Side-chain variants of a minibinder against an EthD domain-containing protein

The starting design is a helical minibinder of 72 residues that rests mainly through its third helix on the target, an EthD domain-containing protein from Rhodobacterales. All structures and binding effects described here are computed, and none is measured.

Target sequence: MYTVAFIMKRKPGMSLEDFLAYYRDRHGPRMVELIKDKGLLAYEHFPVAAQKEGRYLAEDGPAYDAVSVYSFETEAQAEECWEMPEVIEDSAAFIDFDTMVALPTNRRTVFMFG

Starting design: SIKEQLERLASMSKEELKKFLEDAIKAGAPEKYIELIEFFVALASPAEARGRFRDPEERRKSFLEIGIKYLQ

Modelled complex:
Amino acid sequence: MYTVAFIMKRKPGMSLEDFLAYYRDRHGPRMVELIKDKGLLAYEHFPVAAQKEGRYLAEDGPAYDAVSVYSFETEAQAEECWEMPEVIEDSAAFIDFDTMVALPTNRRTVFMFG
Amino acid sequence: SIKEQLERLASMSKEELKKFLEDAIKAGAPEKYIELIEFFVALASPAEARGRFRDPEERRKSFLEIGIKYLQ
């Protein structure tokens, strides 16, 4: 199993609201369509959490807006997915690639409620 | 030709691609050509973040193949 986290900022000039909407409504479903049959085992979104009504921490707080975590059967499968033009184009529509962090990880669940 | 442009772009670093993009915009290059350069910038940045390629020739070959797919 190969797990990678992408830590992302919105593109320059994009509002946080537009970034979060694209991430939820377009990018997530589109990525599932494109890659679910290519060894994908899990795909999780961690958008920045709202502090209070209509205000997100990232507007004045931490520099990052979301984390995506993917798990694949193999690293080779994941790398093939990142090379698909459709994946590159949809990701480039809302992610600032200059500041994106790619972090390969070893998934470990220490506790999960339920 | 398009093939010659793909080979050129596939050989450029991320920094070279960004500078080339700036220069192409200033020169008033055709929109389709600017879009192609933008695609290679978008391709190069995540690949570097992942540490994808250690061998420049492997990178060039991979980027060329991906660029061909993009134009299809």
């Amino acid at each position: 199993m190969y797990t990678v986290a992408f830590i992302m900022k919105r593109k320059p000039g994009m509002s946080l609201e537009d970034f979060l909407a694209y991430y939820r409504d377009r990018h997530g479903p589109r990525m599932v369509e494109l890659i679910k049959d290519k060894g994908l085992l899990a795909y999780e979104h961690f958008p920045v959490a709202a502090q209070k009504e209509g205000r997100y921490l990232a507007e004045d707080g931490p520099a990052y807006d979301a984390v995506s975590v993917y798990s694949f059967e193999t690293e080779a499968q994941a790398e093939e997915c990142w090379e698909m033009p459709e994946v590159i184009e949809d990701s480039a529509a809302f992610i600032d690639f200059d500041t994106m962090v790619a972090l390969p990880t070893n998934r470990r669940t220490v506790f999960m409620f339920g | 030709s398009i093939k010659e442009q793909l080979e050129r772009l596939a050989s450029m670093s991320k920094e070279e691609l960004k500078k080339f993009l700036e220069d192409a915009i200033k020169a008033g290059a055709p929109e389709k050509y600017i879009e192609l350069i933008e695609f290679f910038v978008a391709l190069a940045s995540p690949a570097e973040a992942r540490g994808r390629f250690r061998d420049p020739e492997e990178r060039r070959k991979s980027f060329l193949e991906i660029g061909i797919k993009y134009l299809q």

Along the binder's third helix, Phe39 lies against target Pro85, Ile88 and Glu89, and Leu43 against target Ile88. Binder Ala42, Ser45 and Pro46 gather around Phe97 in a target loop, while binder Arg50 reaches target Phe6 and Trp82. From the fourth helix, Ile66 meets target Glu83, and Tyr70 meets target Pro85 and Glu89. Salt bridges join binder Lys18, Arg50 and Arg52 to acidic target residues.

The first mutant has tyrosine in place of Phe53, in a binder loop, and computed binding goes up. The phenylalanine only grazes target Glu83, whereas the tyrosine rests against it and forms a hydrogen bond. The added hydroxyl probably gives this ring a useful partner on an acidic surface. The mutant becomes the working design.

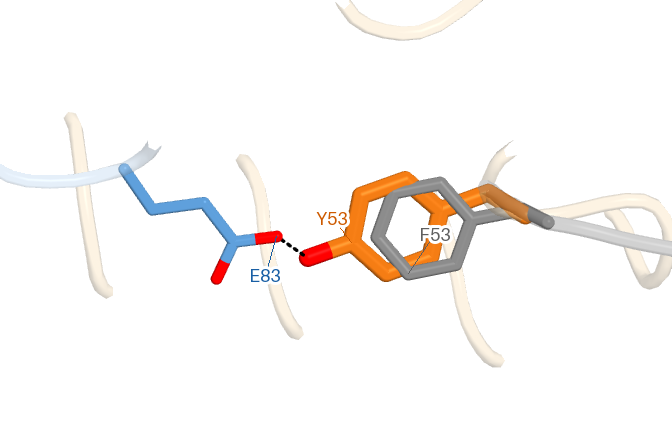
Tyrosine in place of binder Phe53 beside target Glu83, with the old side chain gray, the new one orange and target residues blue. Throughout, dashed lines are the polar contacts of just the one model drawn; the text follows the consensus of the predictions, so the two can differ.

Phenylalanine in place of Ala49, on the third helix, leaves computed binding about level. The alanine scarcely reaches target Met100 and Ala102. The new ring meets target Trp82, and binder Lys14 gains a salt bridge to target Asp98, but binder Arg50 loses target Phe6 and Trp82, and binder Leu43 loses target Ile88. Gains and losses may cancel, and Ala49 stays.

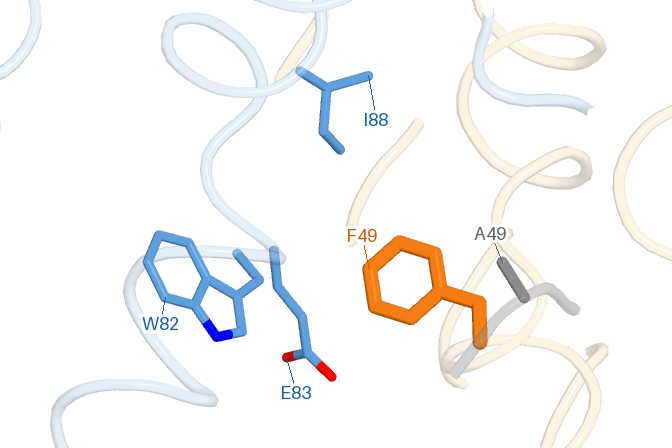
Phenylalanine in place of binder Ala49, with target Trp82, Glu83 and Ile88 and the old binder laid onto the new pose.

With leucine in place of Tyr70, on the fourth helix, the mutant is expected to be a much weaker binder. The tyrosine covers target Pro85 and Glu89, while the leucine mutant cannot be placed reliably on the target. Aromatic rings often stack well on proline, and a shorter, branched side chain may be a poor substitute. Tyr70 is kept.

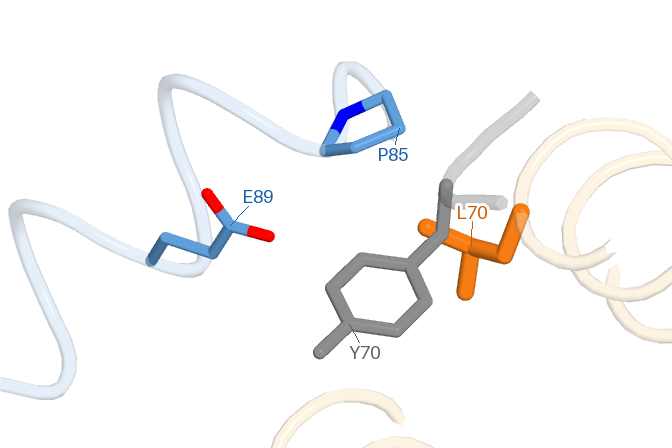
Leucine in place of binder Tyr70, with target Pro85 and Glu89.

Isoleucine in place of Phe39 makes the modelled interaction much weaker. The phenylalanine spans Pro85, Ile88 and Glu89 on a target helix, and without it the binding geometry is too uncertain to assign contacts. Since isoleucine is also hydrophobic, the reach and flat shape of the ring seem to matter. The working design retains Phe39.

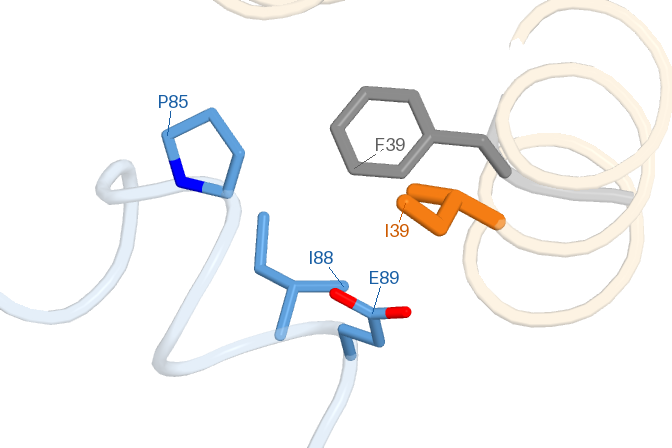
Isoleucine in place of binder Phe39, with target Pro85, Ile88 and Glu89.

One helical turn along, valine in place of Leu43 sends computed binding down. The leucine touches target Ile88, but no dependable arrangement emerges for the valine mutant. Valine is shorter and less favorable in a helix, and either property could contribute. Leu43 remains.

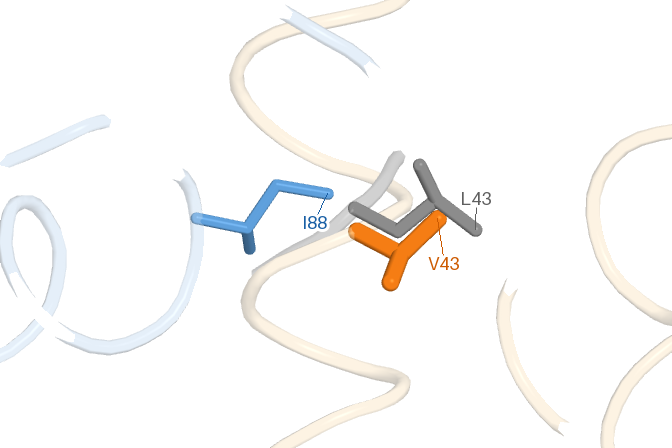
Valine in place of binder Leu43, with target Ile88.

Aspartate in place of Tyr70 takes computed binding sharply down and is set aside. The ring that lies on target Pro85 and Glu89 is gone, and the mutant's position on the target is unresolved. A negative charge near Glu89 could be unfavorable, but uncharged leucine also fares badly here, so loss of the tyrosine's packing is the simpler shared explanation.

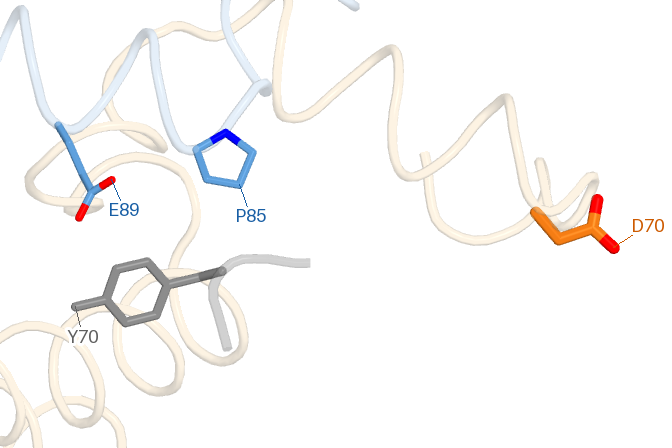
Aspartate in place of binder Tyr70, laid onto the earlier design's pose, with target Pro85 and Glu89.

With alanine in place of Ser45, on the third helix, the modelled interaction gets stronger. Both residues sit against target Phe97, so the contacts alone do not explain the difference. Alanine favors a helix more than serine does, and its methyl group may suit an aromatic neighbor better than a hydroxyl. Ala45 joins Tyr53 in the working design.

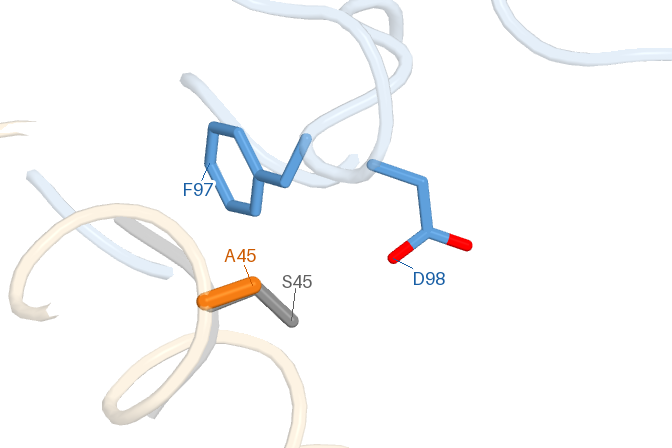
Alanine in place of binder Ser45, with target Phe97 and Asp98.

The mutant carrying phenylalanine in place of Pro46 is expected to be a much stronger binder. In the working design the proline touches only target Phe97, whereas the phenylalanine reaches target Trp82, Ile88, Phe97 and Met100. Binder Leu43 no longer rests on target Ile88, nor binder Arg50 on target Glu79, although that salt bridge persists. The ring appears to fill a hydrophobic hollow between the target's helix and loop, and removing a proline may also steady the binder's third helix. Phe46 is carried forward.

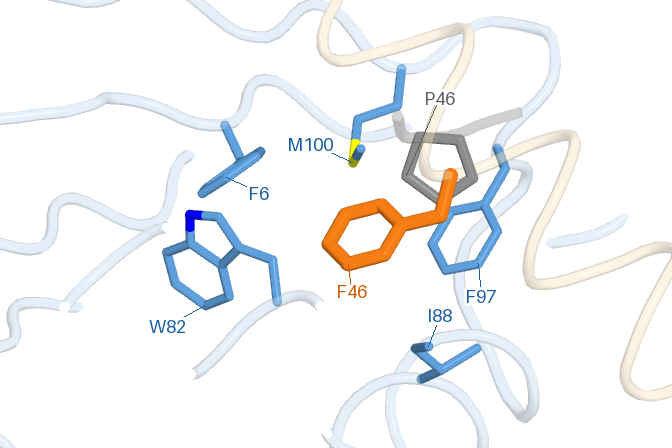
Phenylalanine in place of binder Pro46, with target Phe6, Trp82, Ile88, Phe97 and Met100.

With isoleucine in place of Ala45, computed binding goes down steeply. The isoleucine keeps the contact with target Phe97 and extends to target Asp98, which loses its salt bridge to binder Lys14. Among other shifts, binder Phe46 trades target Ile88 for Phe6. A bulky nonpolar group probably crowds the target loop and its charged aspartate. Alanine, the smallest of the three residues seen here, stays.

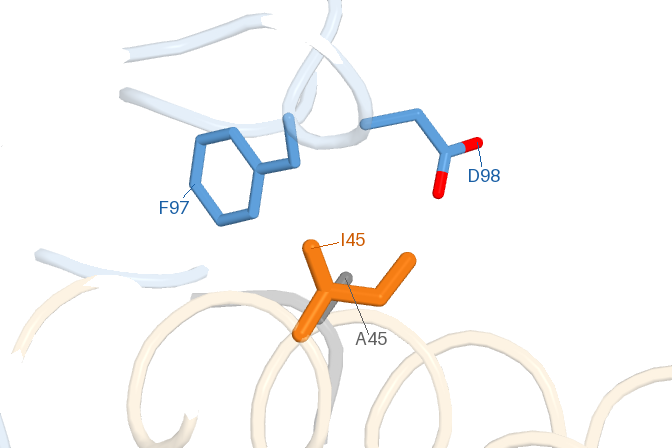
Isoleucine in place of binder Ala45, with target Phe97 and Asp98.

Aspartate in place of Phe39 leaves the modelled interaction far weaker. Of the ring's three target partners only Glu89 remains, now close to another negative charge. Binder Lys69 also loses target Pro85, and binder Tyr70 loses Glu89. Repulsion plausibly adds to the cost, though the isoleucine mutant suggests that losing the ring is damaging in itself. The mutation is dropped.

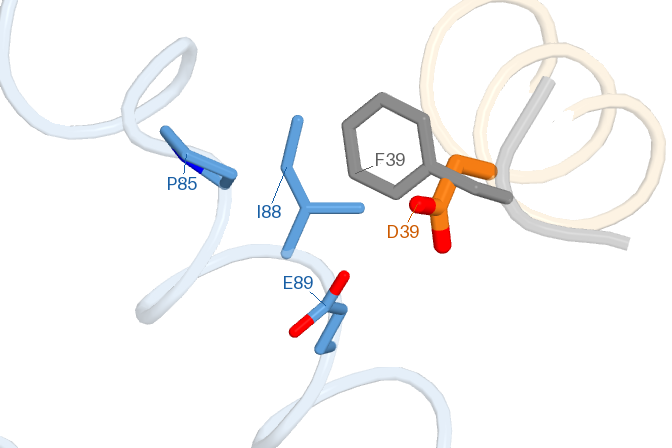
Aspartate in place of binder Phe39, with target Pro85, Ile88 and Glu89.

On the second helix, tyrosine in place of Lys14 gives what is expected to be a weaker binder. The lysine forms a salt bridge with target Asp98, while the tyrosine leans on that residue and hydrogen bonds to it. Binder Phe46 again shifts from target Ile88 to Phe6. A neutral hydroxyl seems not to make up for the lost charge pair, and Lys14 is retained.

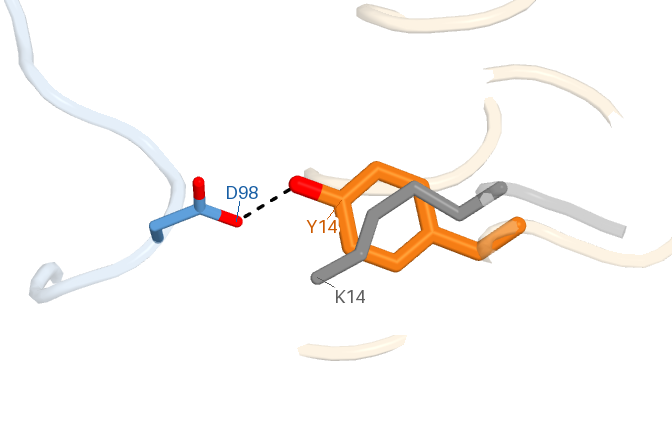
Tyrosine in place of binder Lys14, with target Asp98.

Valine in place of Ala42, on the third helix, brings computed binding down. The alanine only brushes target Ile88, Ala92 and Phe97, and the valine makes fuller contact with all three, so added contact does not account for the result. The branched side chain may fit too tightly or sit less comfortably in the helix. Ala42 stays.

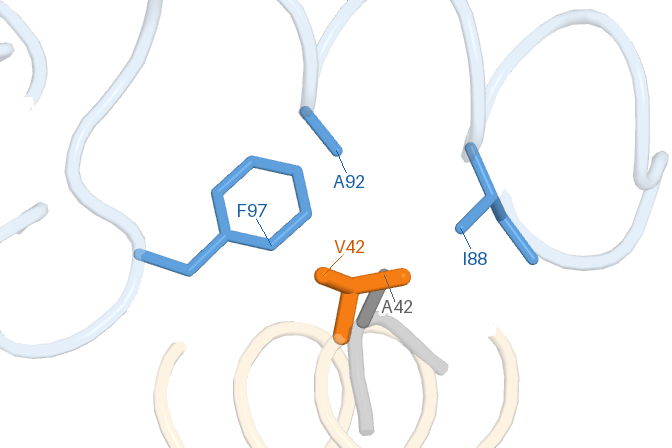
Valine in place of binder Ala42, with target Ile88, Ala92 and Phe97.

With leucine in place of Ala49, the modelled interaction is essentially unchanged. The leucine settles against target Phe97, Met100 and Ala102, which the alanine hardly reaches. Neighboring contacts rearrange: binder Phe46 exchanges target Ile88 for Phe6, and binder Arg50 loses Phe6. As with phenylalanine at this position, new packing seems to be offset elsewhere, and the mutation is not adopted.

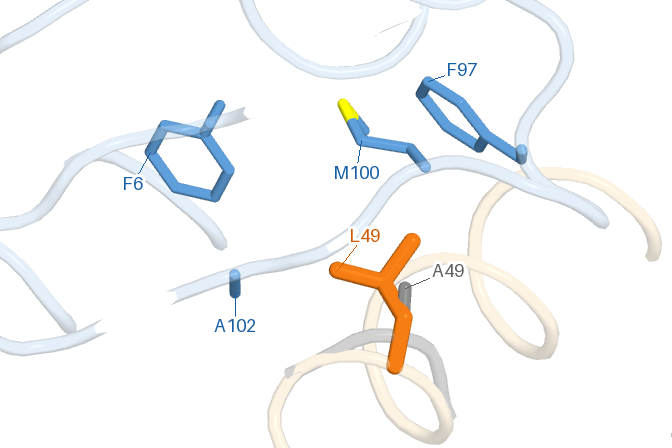
Leucine in place of binder Ala49, with target Phe6, Phe97, Met100 and Ala102.

Leucine in place of Gln5 makes no appreciable difference to computed binding. Neither side chain has a lasting contact with the target from this position on the first helix, which is consistent with the neutral outcome. The working design keeps Gln5.

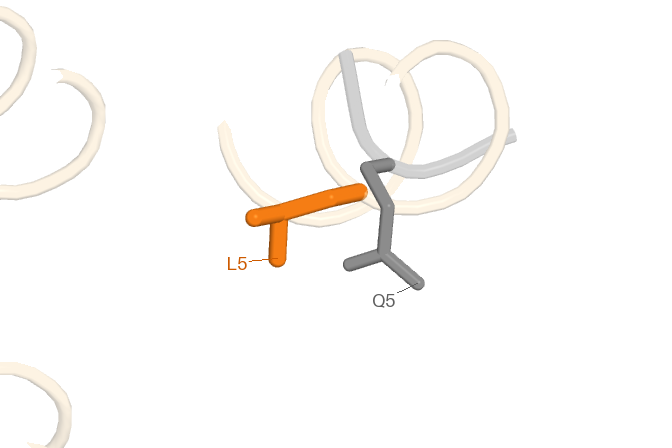
Leucine in place of binder Gln5, with no target residue near enough to be drawn.

For methionine in place of Arg50, computed binding holds roughly steady. The arginine lies along target Phe6 and Trp82 and forms a salt bridge with target Glu79. Methionine keeps both aromatic contacts and adds target Ala102, but cannot pair charges. Binder Arg52 also exchanges its salt bridge to Glu79 for a hydrogen bond to that residue's backbone. A long nonpolar stretch may therefore supply much of what position 50 offers. Arg50 remains in the working design.

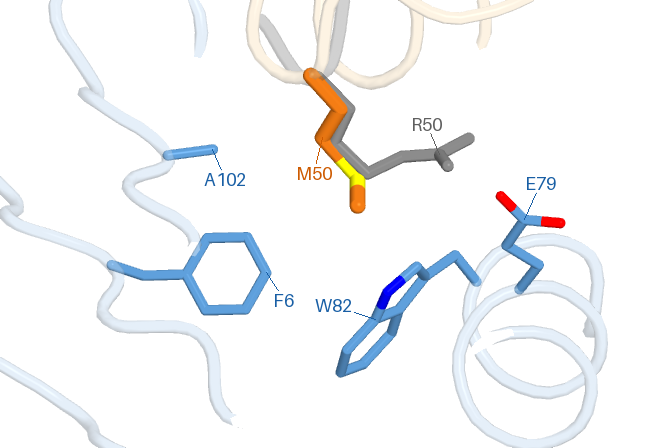
Methionine in place of binder Arg50, with target Phe6, Glu79, Trp82 and Ala102.

With tyrosine in place of Ala49, the modelled interaction gets much weaker. Where the alanine only skims the target, the tyrosine contacts target Val4, Phe6, Trp82, Ala102 and Pro104 and hydrogen bonds to Trp82. Some contacts form elsewhere, but binder Lys14 loses its salt bridge to target Asp98, binder Phe39 loses target Glu89, and binder Arg50 loses target Phe6. Because phenylalanine and leucine are tolerated, bulk alone is an unlikely cause. Accommodating the extra hydroxyl may push the binder into a less favorable position, and Ala49 is kept.

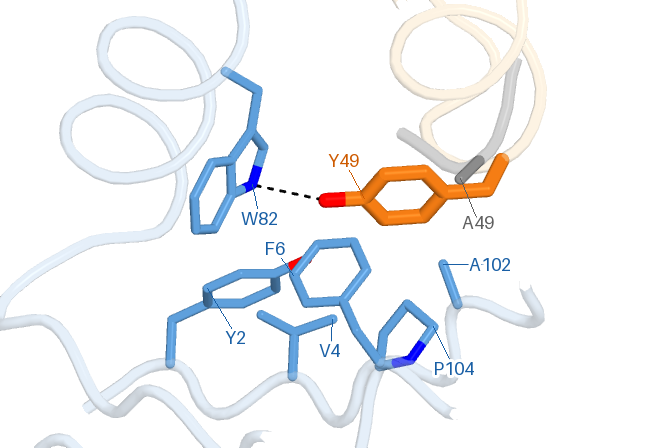
Tyrosine in place of binder Ala49, with target Tyr2, Val4, Phe6, Trp82, Ala102 and Pro104 and the old binder laid onto the new pose.

The best design of the series has alanine in place of Ser45, phenylalanine in place of Pro46 and tyrosine in place of Phe53. It is expected to be a much stronger binder than the starting design, and its interface is predicted with confidence.

Final design: SIKEQLERLASMSKEELKKFLEDAIKAGAPEKYIELIEFFVALAAFAEARGRYRDPEERRKSFLEIGIKYLQ

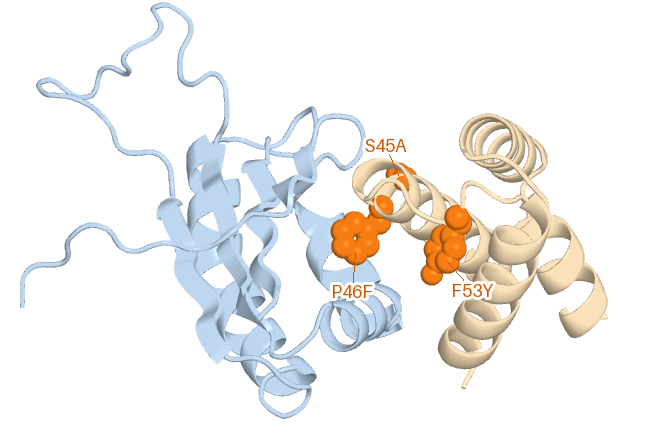
The final complex, with the target pale blue, the binder pale orange and the side chains that differ from the start as orange spheres.

Against this target, the predictions favor an interface carried by aromatic side chains. Binder Phe46 occupies the hydrophobic patch formed by target Trp82, Ile88, Phe97 and Met100, while binder Phe39 and Tyr70 cover target Pro85 and Glu89. Near target Phe97, binder positions 42 and 45 do best with alanine, and position 43 does better with leucine than valine. The target's acidic residues appear to suit complementary partners, with binder Lys14 and Lys18 at Asp98 and the hydroxyl of binder Tyr53 at Glu83. Binder position 50 accepts either arginine or methionine against target Phe6 and Trp82.

The predictions argue against aliphatic or acidic replacements for the rings at binder positions 39 and 70, branched side chains at 42 and 45, and giving up the positive charge at 14. At position 49 alanine is sufficient and tyrosine is best avoided, even though it touches more of the target.